# Stepwise replacements in a nanobody against a response regulatory domain

The target is a response regulatory domain-containing protein from unclassified Candidatus Omnitrophota.

Target sequence, possibly one domain of the protein: MRKILIIDDEVGVIRYYKKLLESEGYSVLTAKNAAEGNMAMLTARDIDLIMLDINMPQVDGVYMWDVIQEYNDKLKVLIFSVRNIEEQKRYLPLATDYFDKSQSVEILLNKVSSLLGSKKPETMRASS

Starting nanobody, numbered sequentially along the chain: EVQLVESGGGLVQPGGSLRLSCAASGRTSSIKTMGWFRQAPGKGRELVASILLRSGRPYYPDSVEGRFTISRDNAKRMVYLQMNSLRAEDTAVYYCAASEWLILFVSVDYWGQGTQVTVSS

All structures and effects described here come from computational predictions of the binding interface, not from measurements.

## 1. L52->I and Y59->I

Replacing both CDR2 residues with isoleucine was predicted to diminish binding sharply relative to the template, meaning the best design so far. Binder L52 had rested against target D66 and E70, and binder Y59 against target Y63. The variant could not be placed reliably on the target. Branching nearer the backbone at 52 or losing the ring at 59 might have been responsible, but this step could not separate them.

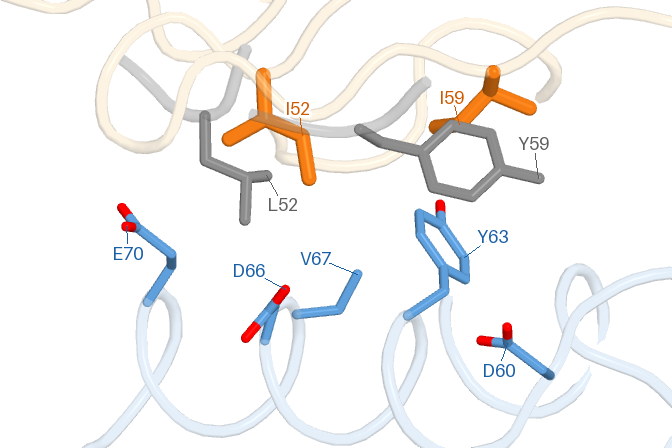
L52->I and Y59->I near target Y63, D66 and E70, with old side chains in gray, new ones in orange and target residues in blue. These views use one predicted model apiece and draw its polar contacts as dashes; only those that persist from model to model count as bonds in the text.

## 2. I103->S and V106->P

This CDR3 pair was predicted to be highly damaging. Binder I103 had nestled among target A34, N38, Y63, M64 and V67, with its backbone hydrogen-bonded to N38, while binder V106 lay against target A35. No trustworthy complex emerged. Serine removes nonpolar bulk and proline constrains the backbone, so either could have unsettled the loop.

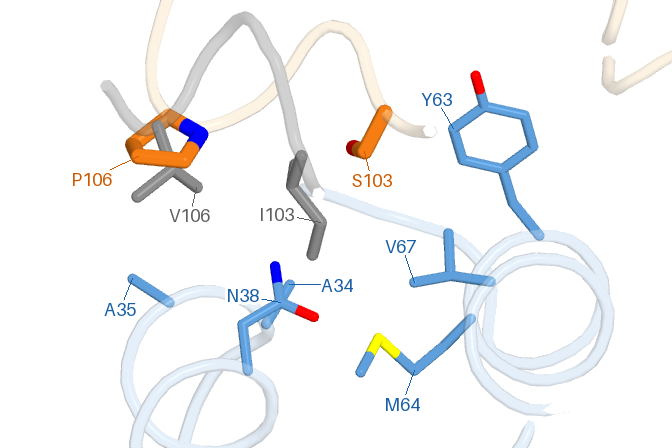
I103->S and V106->P beside target A34, A35, N38, Y63, M64 and V67.

## 3. S55->H

Histidine at this CDR2 position was predicted to diminish binding greatly. Binder S55 had hydrogen-bonded to target E70 through both backbone and side chain. The variant's placement was uncertain, so no new contacts could explain why the larger side chain fared poorly in this template.

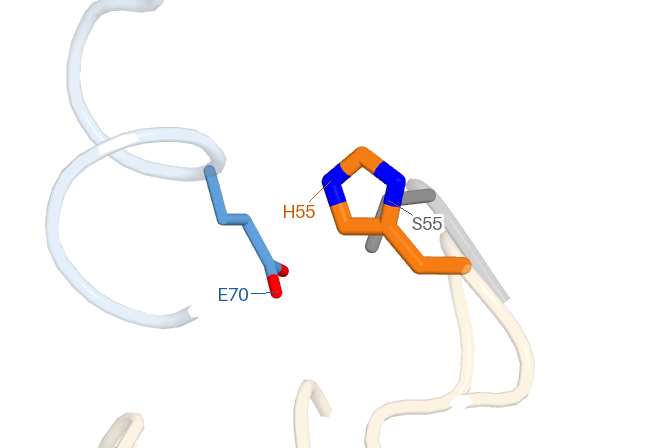
S55->H next to target E70.

## 4. Y59->W

A large loss of binding was predicted for Y59->W. Binder Y59 had leaned on target Y63, and tryptophan gave no dependable binding arrangement. With step 1, this suggested that the position needs something close to tyrosine's shape, since aromatic character alone was insufficient.

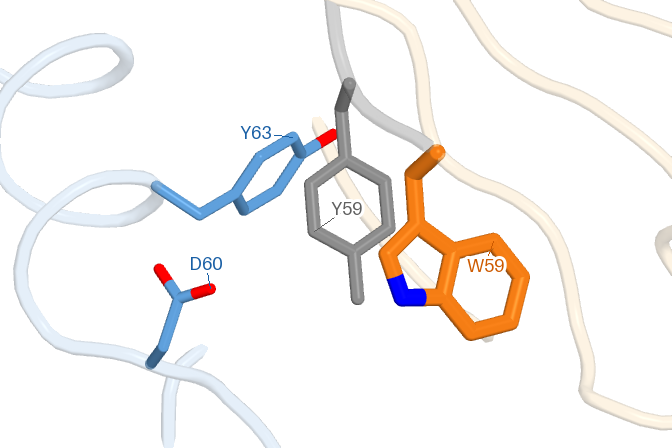
Y59->W with target D60 and Y63.

## 5. I103->M

On its own, I103->M was predicted to be severely damaging. The model could no longer settle on how the proteins met. Methionine is also nonpolar, but it is longer and more flexible, and may have fitted poorly between the target helices carrying N38 and V67.

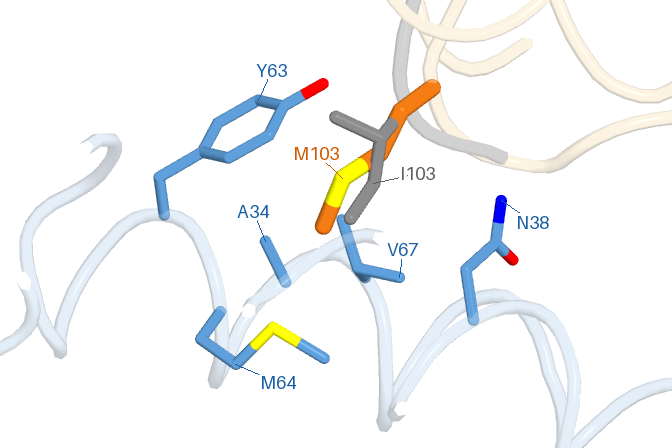
I103->M among target A34, N38, Y63, M64 and V67.

## 6. S55->H and L102->Y

Together, these replacements were predicted to boost binding, and both entered the template. Binder H55 preserved the hydrogen bonds to target E70 and also reached D73 in a target loop, touching and hydrogen-bonding to it. In CDR3, binder Y102 kept leucine's backbone hydrogen bond to target N38 and its contacts with L42, V67, E70 and Y71, while also lying against N38. Binder I103 lost touch with target M64.

Histidine can donate hydrogen bonds to acidic groups, and tyrosine offers a broad face to a mostly nonpolar patch. Because S55->H alone had fared badly, tyrosine may have steadied an arrangement in which histidine could help. L102->Y was never tried alone, however, so the gain belonged to the pair.

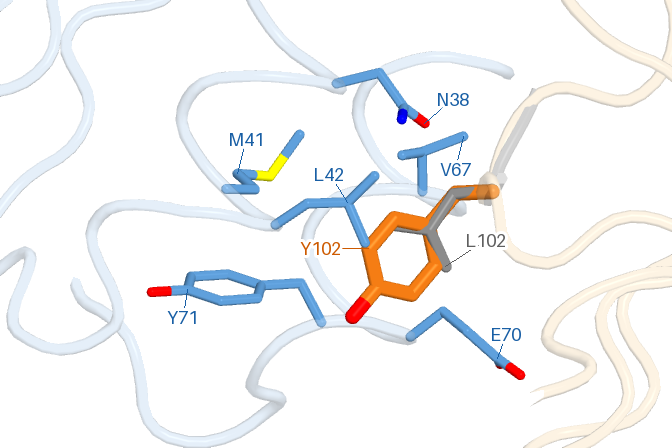
L102->Y beside target N38, M41, L42, V67, E70 and Y71.

## 7. I103->F

The prediction for I103->F was a steep drop in binding. Binder F103 touched target A34, N38, Y63 and V67, as isoleucine had, and reached M64 too, but its backbone hydrogen bond to N38 disappeared. The ring may have displaced the loop, showing how wider contact can accompany a poorer fit.

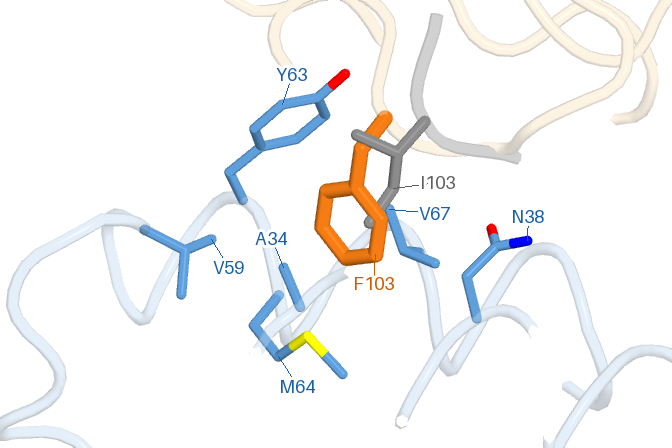
I103->F among target A34, N38, V59, Y63, M64 and V67.

## 8. L52->S

Shrinking L52 to serine was predicted to be very damaging. In the template, this binder leucine covered target D66, V67 and E70, and without it no reliable complex was found. Even acidic residues have carbon portions that a nonpolar side chain can rest against. Given step 1 as well, leucine's particular reach and shape probably mattered.

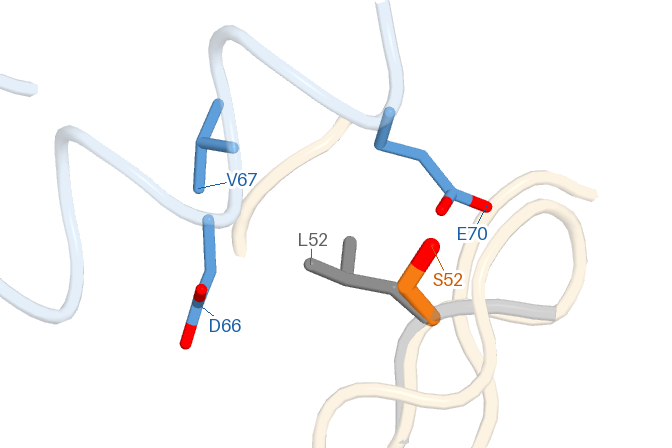
L52->S near target D66, V67 and E70, with the variant laid onto the earlier design's pose.

## 9. F105->Y

Adding a hydroxyl to this CDR3 ring was predicted to be advantageous, and Y105 was carried forward. Binder residue 105 lay against target Y63 both before and after. No new hydrogen bond to the target appeared, so the contacts left the gain unexplained.

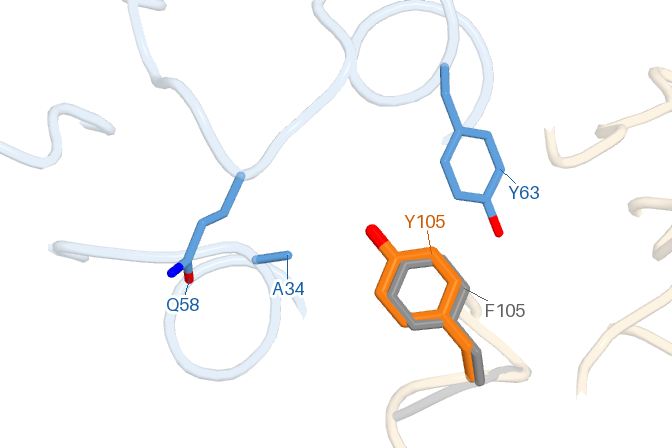
F105->Y with target A34, Q58 and Y63.

## 10. S50->R

Arginine at this CDR2 position was predicted to diminish binding. Binder S50 had only grazed target Y63, whereas R50 pressed against it, and the backbone of binder L104 gained a hydrogen bond to the same residue. The cost of confining a long, charged side chain may have outweighed these additions. The template kept serine.

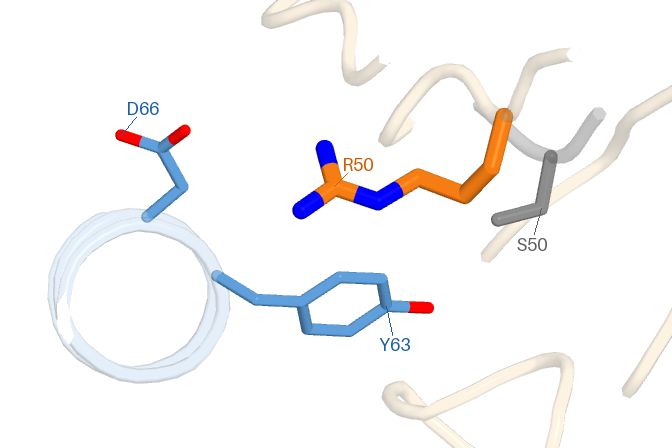
S50->R near target Y63 and D66.

## 11. K32->I

This CDR1 replacement was predicted to be strongly damaging. Binder K32 and I32 alike made only glancing contact with target L42 and E70, which did not explain the result. Lysine's positive charge may have complemented the acidic surface nearby, although no salt bridge was modelled.

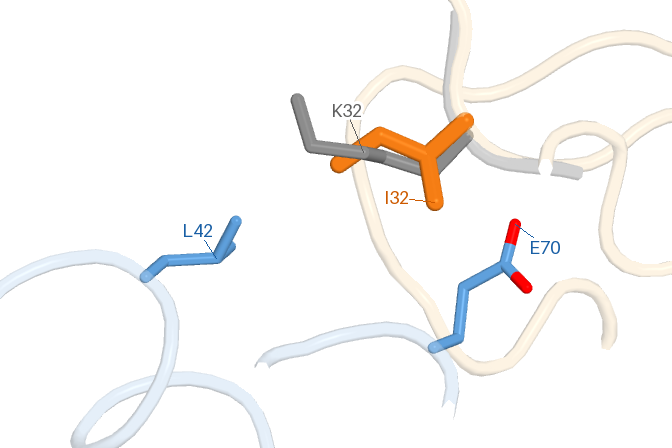
K32->I beside target L42 and E70.

## 12. W101->T

A boost in binding was predicted for W101->T, which joined the template. In CDR3, binder W101 had spread across target N38, M39 and L42. Threonine kept the L42 contact, gave up M39 and hydrogen-bonded to N38. Meanwhile, the neighbouring binder Y102 traded its close contact with target N38 for one with M41, retaining its backbone hydrogen bond. A small hydroxyl-bearing residue apparently suited the asparagine's amide and may have left the tyrosine room to settle.

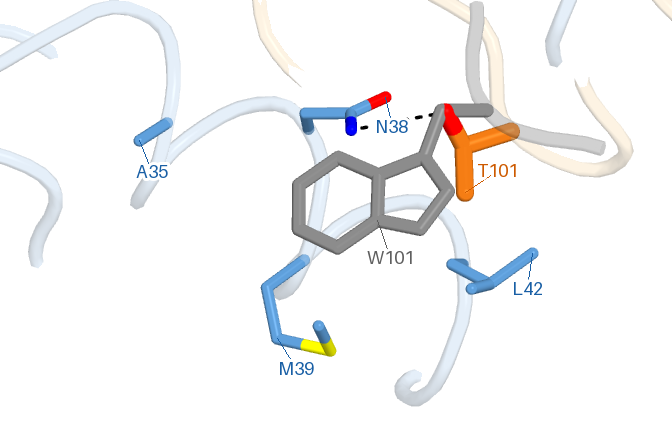
W101->T with target A35, N38, M39 and L42.

## 13. H55->S and I103->L

Restoring serine at 55 while placing leucine at 103 was predicted to diminish binding substantially. Binder S55 held on to target E70 but no longer reached D73. Binder L103 lost both the contact with target V67 and the backbone hydrogen bond to N38.

Elsewhere, binder T101 lost its hydrogen bond to target N38, and binder Y102 and Y105 slipped away from target M41 and A34, respectively. Binder K32 settled against target L42 and binder R54 hydrogen-bonded to the target Q69 backbone, evidently without compensating. The losses suggested a shifted CDR3, though neither replacement could be blamed alone.

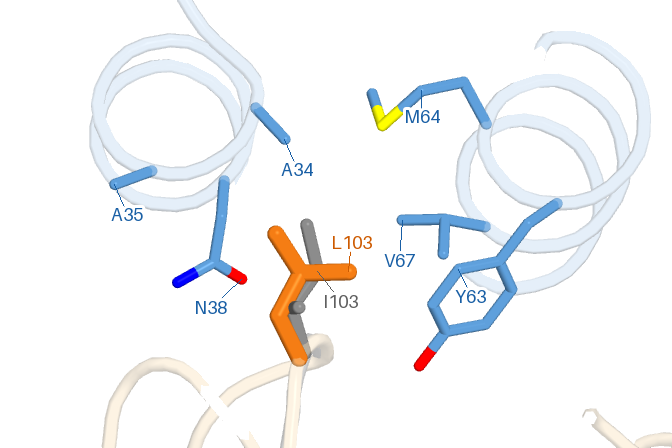
I103->L among target A34, A35, N38, Y63, M64 and V67.

## 14. K32->M and R57->E

These replacements were predicted to be highly damaging in combination. Binder K32 had brushed target L42 and E70, while binder R57, in CDR2, had formed a salt bridge with target D66. The variant had no credible placement. Glutamate would be expected to repel D66, but removing K32 had already been costly in step 11, so both changes may have contributed.

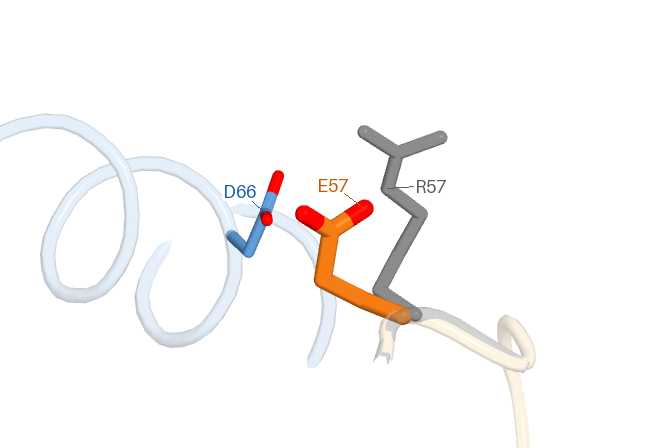
R57->E near target D66, with the variant laid onto the earlier design's pose.

## 15. K32->I and Y102->W

Binding was predicted to diminish markedly with this pair. Binder W102 reproduced tyrosine's contacts with target M41, L42, V67, E70 and Y71, along with the backbone hydrogen bond to N38. Binder I32 only skimmed target E70, and binder R54 lost its hydrogen bond to the E70 backbone. Since K32->I had been costly by itself, tryptophan's own effect remained unknown, except that it did not rescue the design.

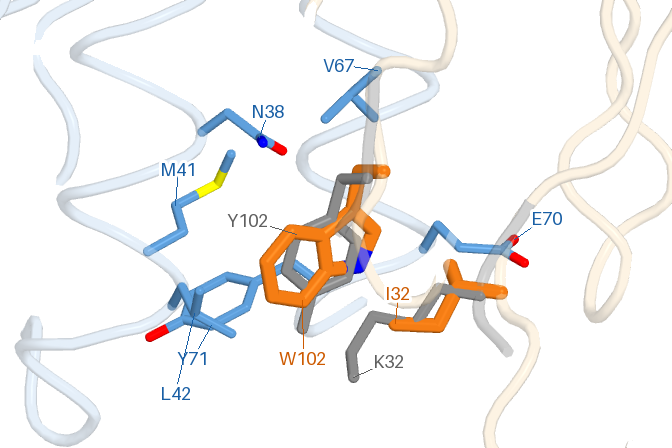
Y102->W and K32->I with target N38, M41, L42, V67, E70 and Y71.

## 16. V106->F

Enlarging V106 to phenylalanine was predicted to be damaging, and valine stayed. Both binder side chains touched target A34 and A35. With the ring present, binder Y105 lost contact with target A34, while binder K32 closed in on target L42. The extra bulk found no new partners and may have crowded its neighbour.

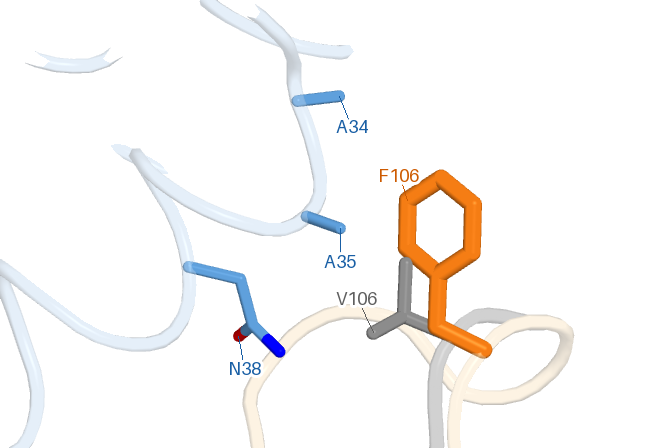
V106->F beside target A34, A35 and N38.

## The resulting design

The best design came from step 12 and carried S55->H, W101->T, L102->Y and F105->Y. It had a confidently modelled interface and was predicted to bind far better than the starting nanobody.

Final sequence: EVQLVESGGGLVQPGGSLRLSCAASGRTSSIKTMGWFRQAPGKGRELVASILLRHGRPYYPDSVEGRFTISRDNAKRMVYLQMNSLRAEDTAVYYCAASETYILYVSVDYWGQGTQVTVSS

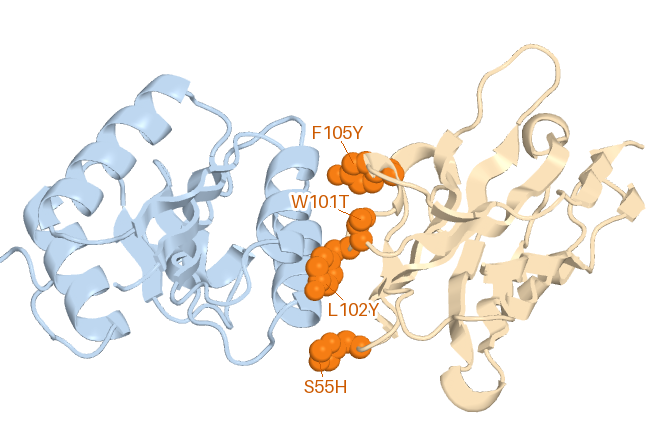
The whole final complex, with the target in pale blue, the binder in pale orange and side chains differing from the start as orange spheres.

## What this target wants from a binder

The predictions favored a closely fitted CDR3 across the target helices bearing N38 and V67. Target N38 accepted hydrogen bonding from binder T101 and the backbones of Y102 and I103. Position 101 suited a small polar side chain, while tyrosine at 102, introduced alongside H55, covered target M41, L42, V67, E70 and Y71. Isoleucine at 103 outperformed every variant that replaced it. Tyrosines at binder 59 and 105 suited target Y63, and compact V106 suited target A34 and A35.

Against the target's acidic D66, E70 and D73, the predictions favored hydrogen-bond donors and positive charge in CDR2. Binder R57 formed a salt bridge with D66, and R54 formed one with D73. The backbones of binder L53, R54 and H55 engaged E70, with L52 supplying nonpolar cover nearby. Histidine at 55 was favored only in the company of Y102.

The predictions argued against reshaping binder L52 or I103, adding bulk at 50, 59 or 106, or exchanging K32 for a nonpolar residue. Placing an acid opposite target D66 also looked unfavorable, although it was never tried alone. Additional contacts were not enough: the favored designs preserved the backbone hydrogen bonds to target N38 and E70 and matched side-chain size to the surface.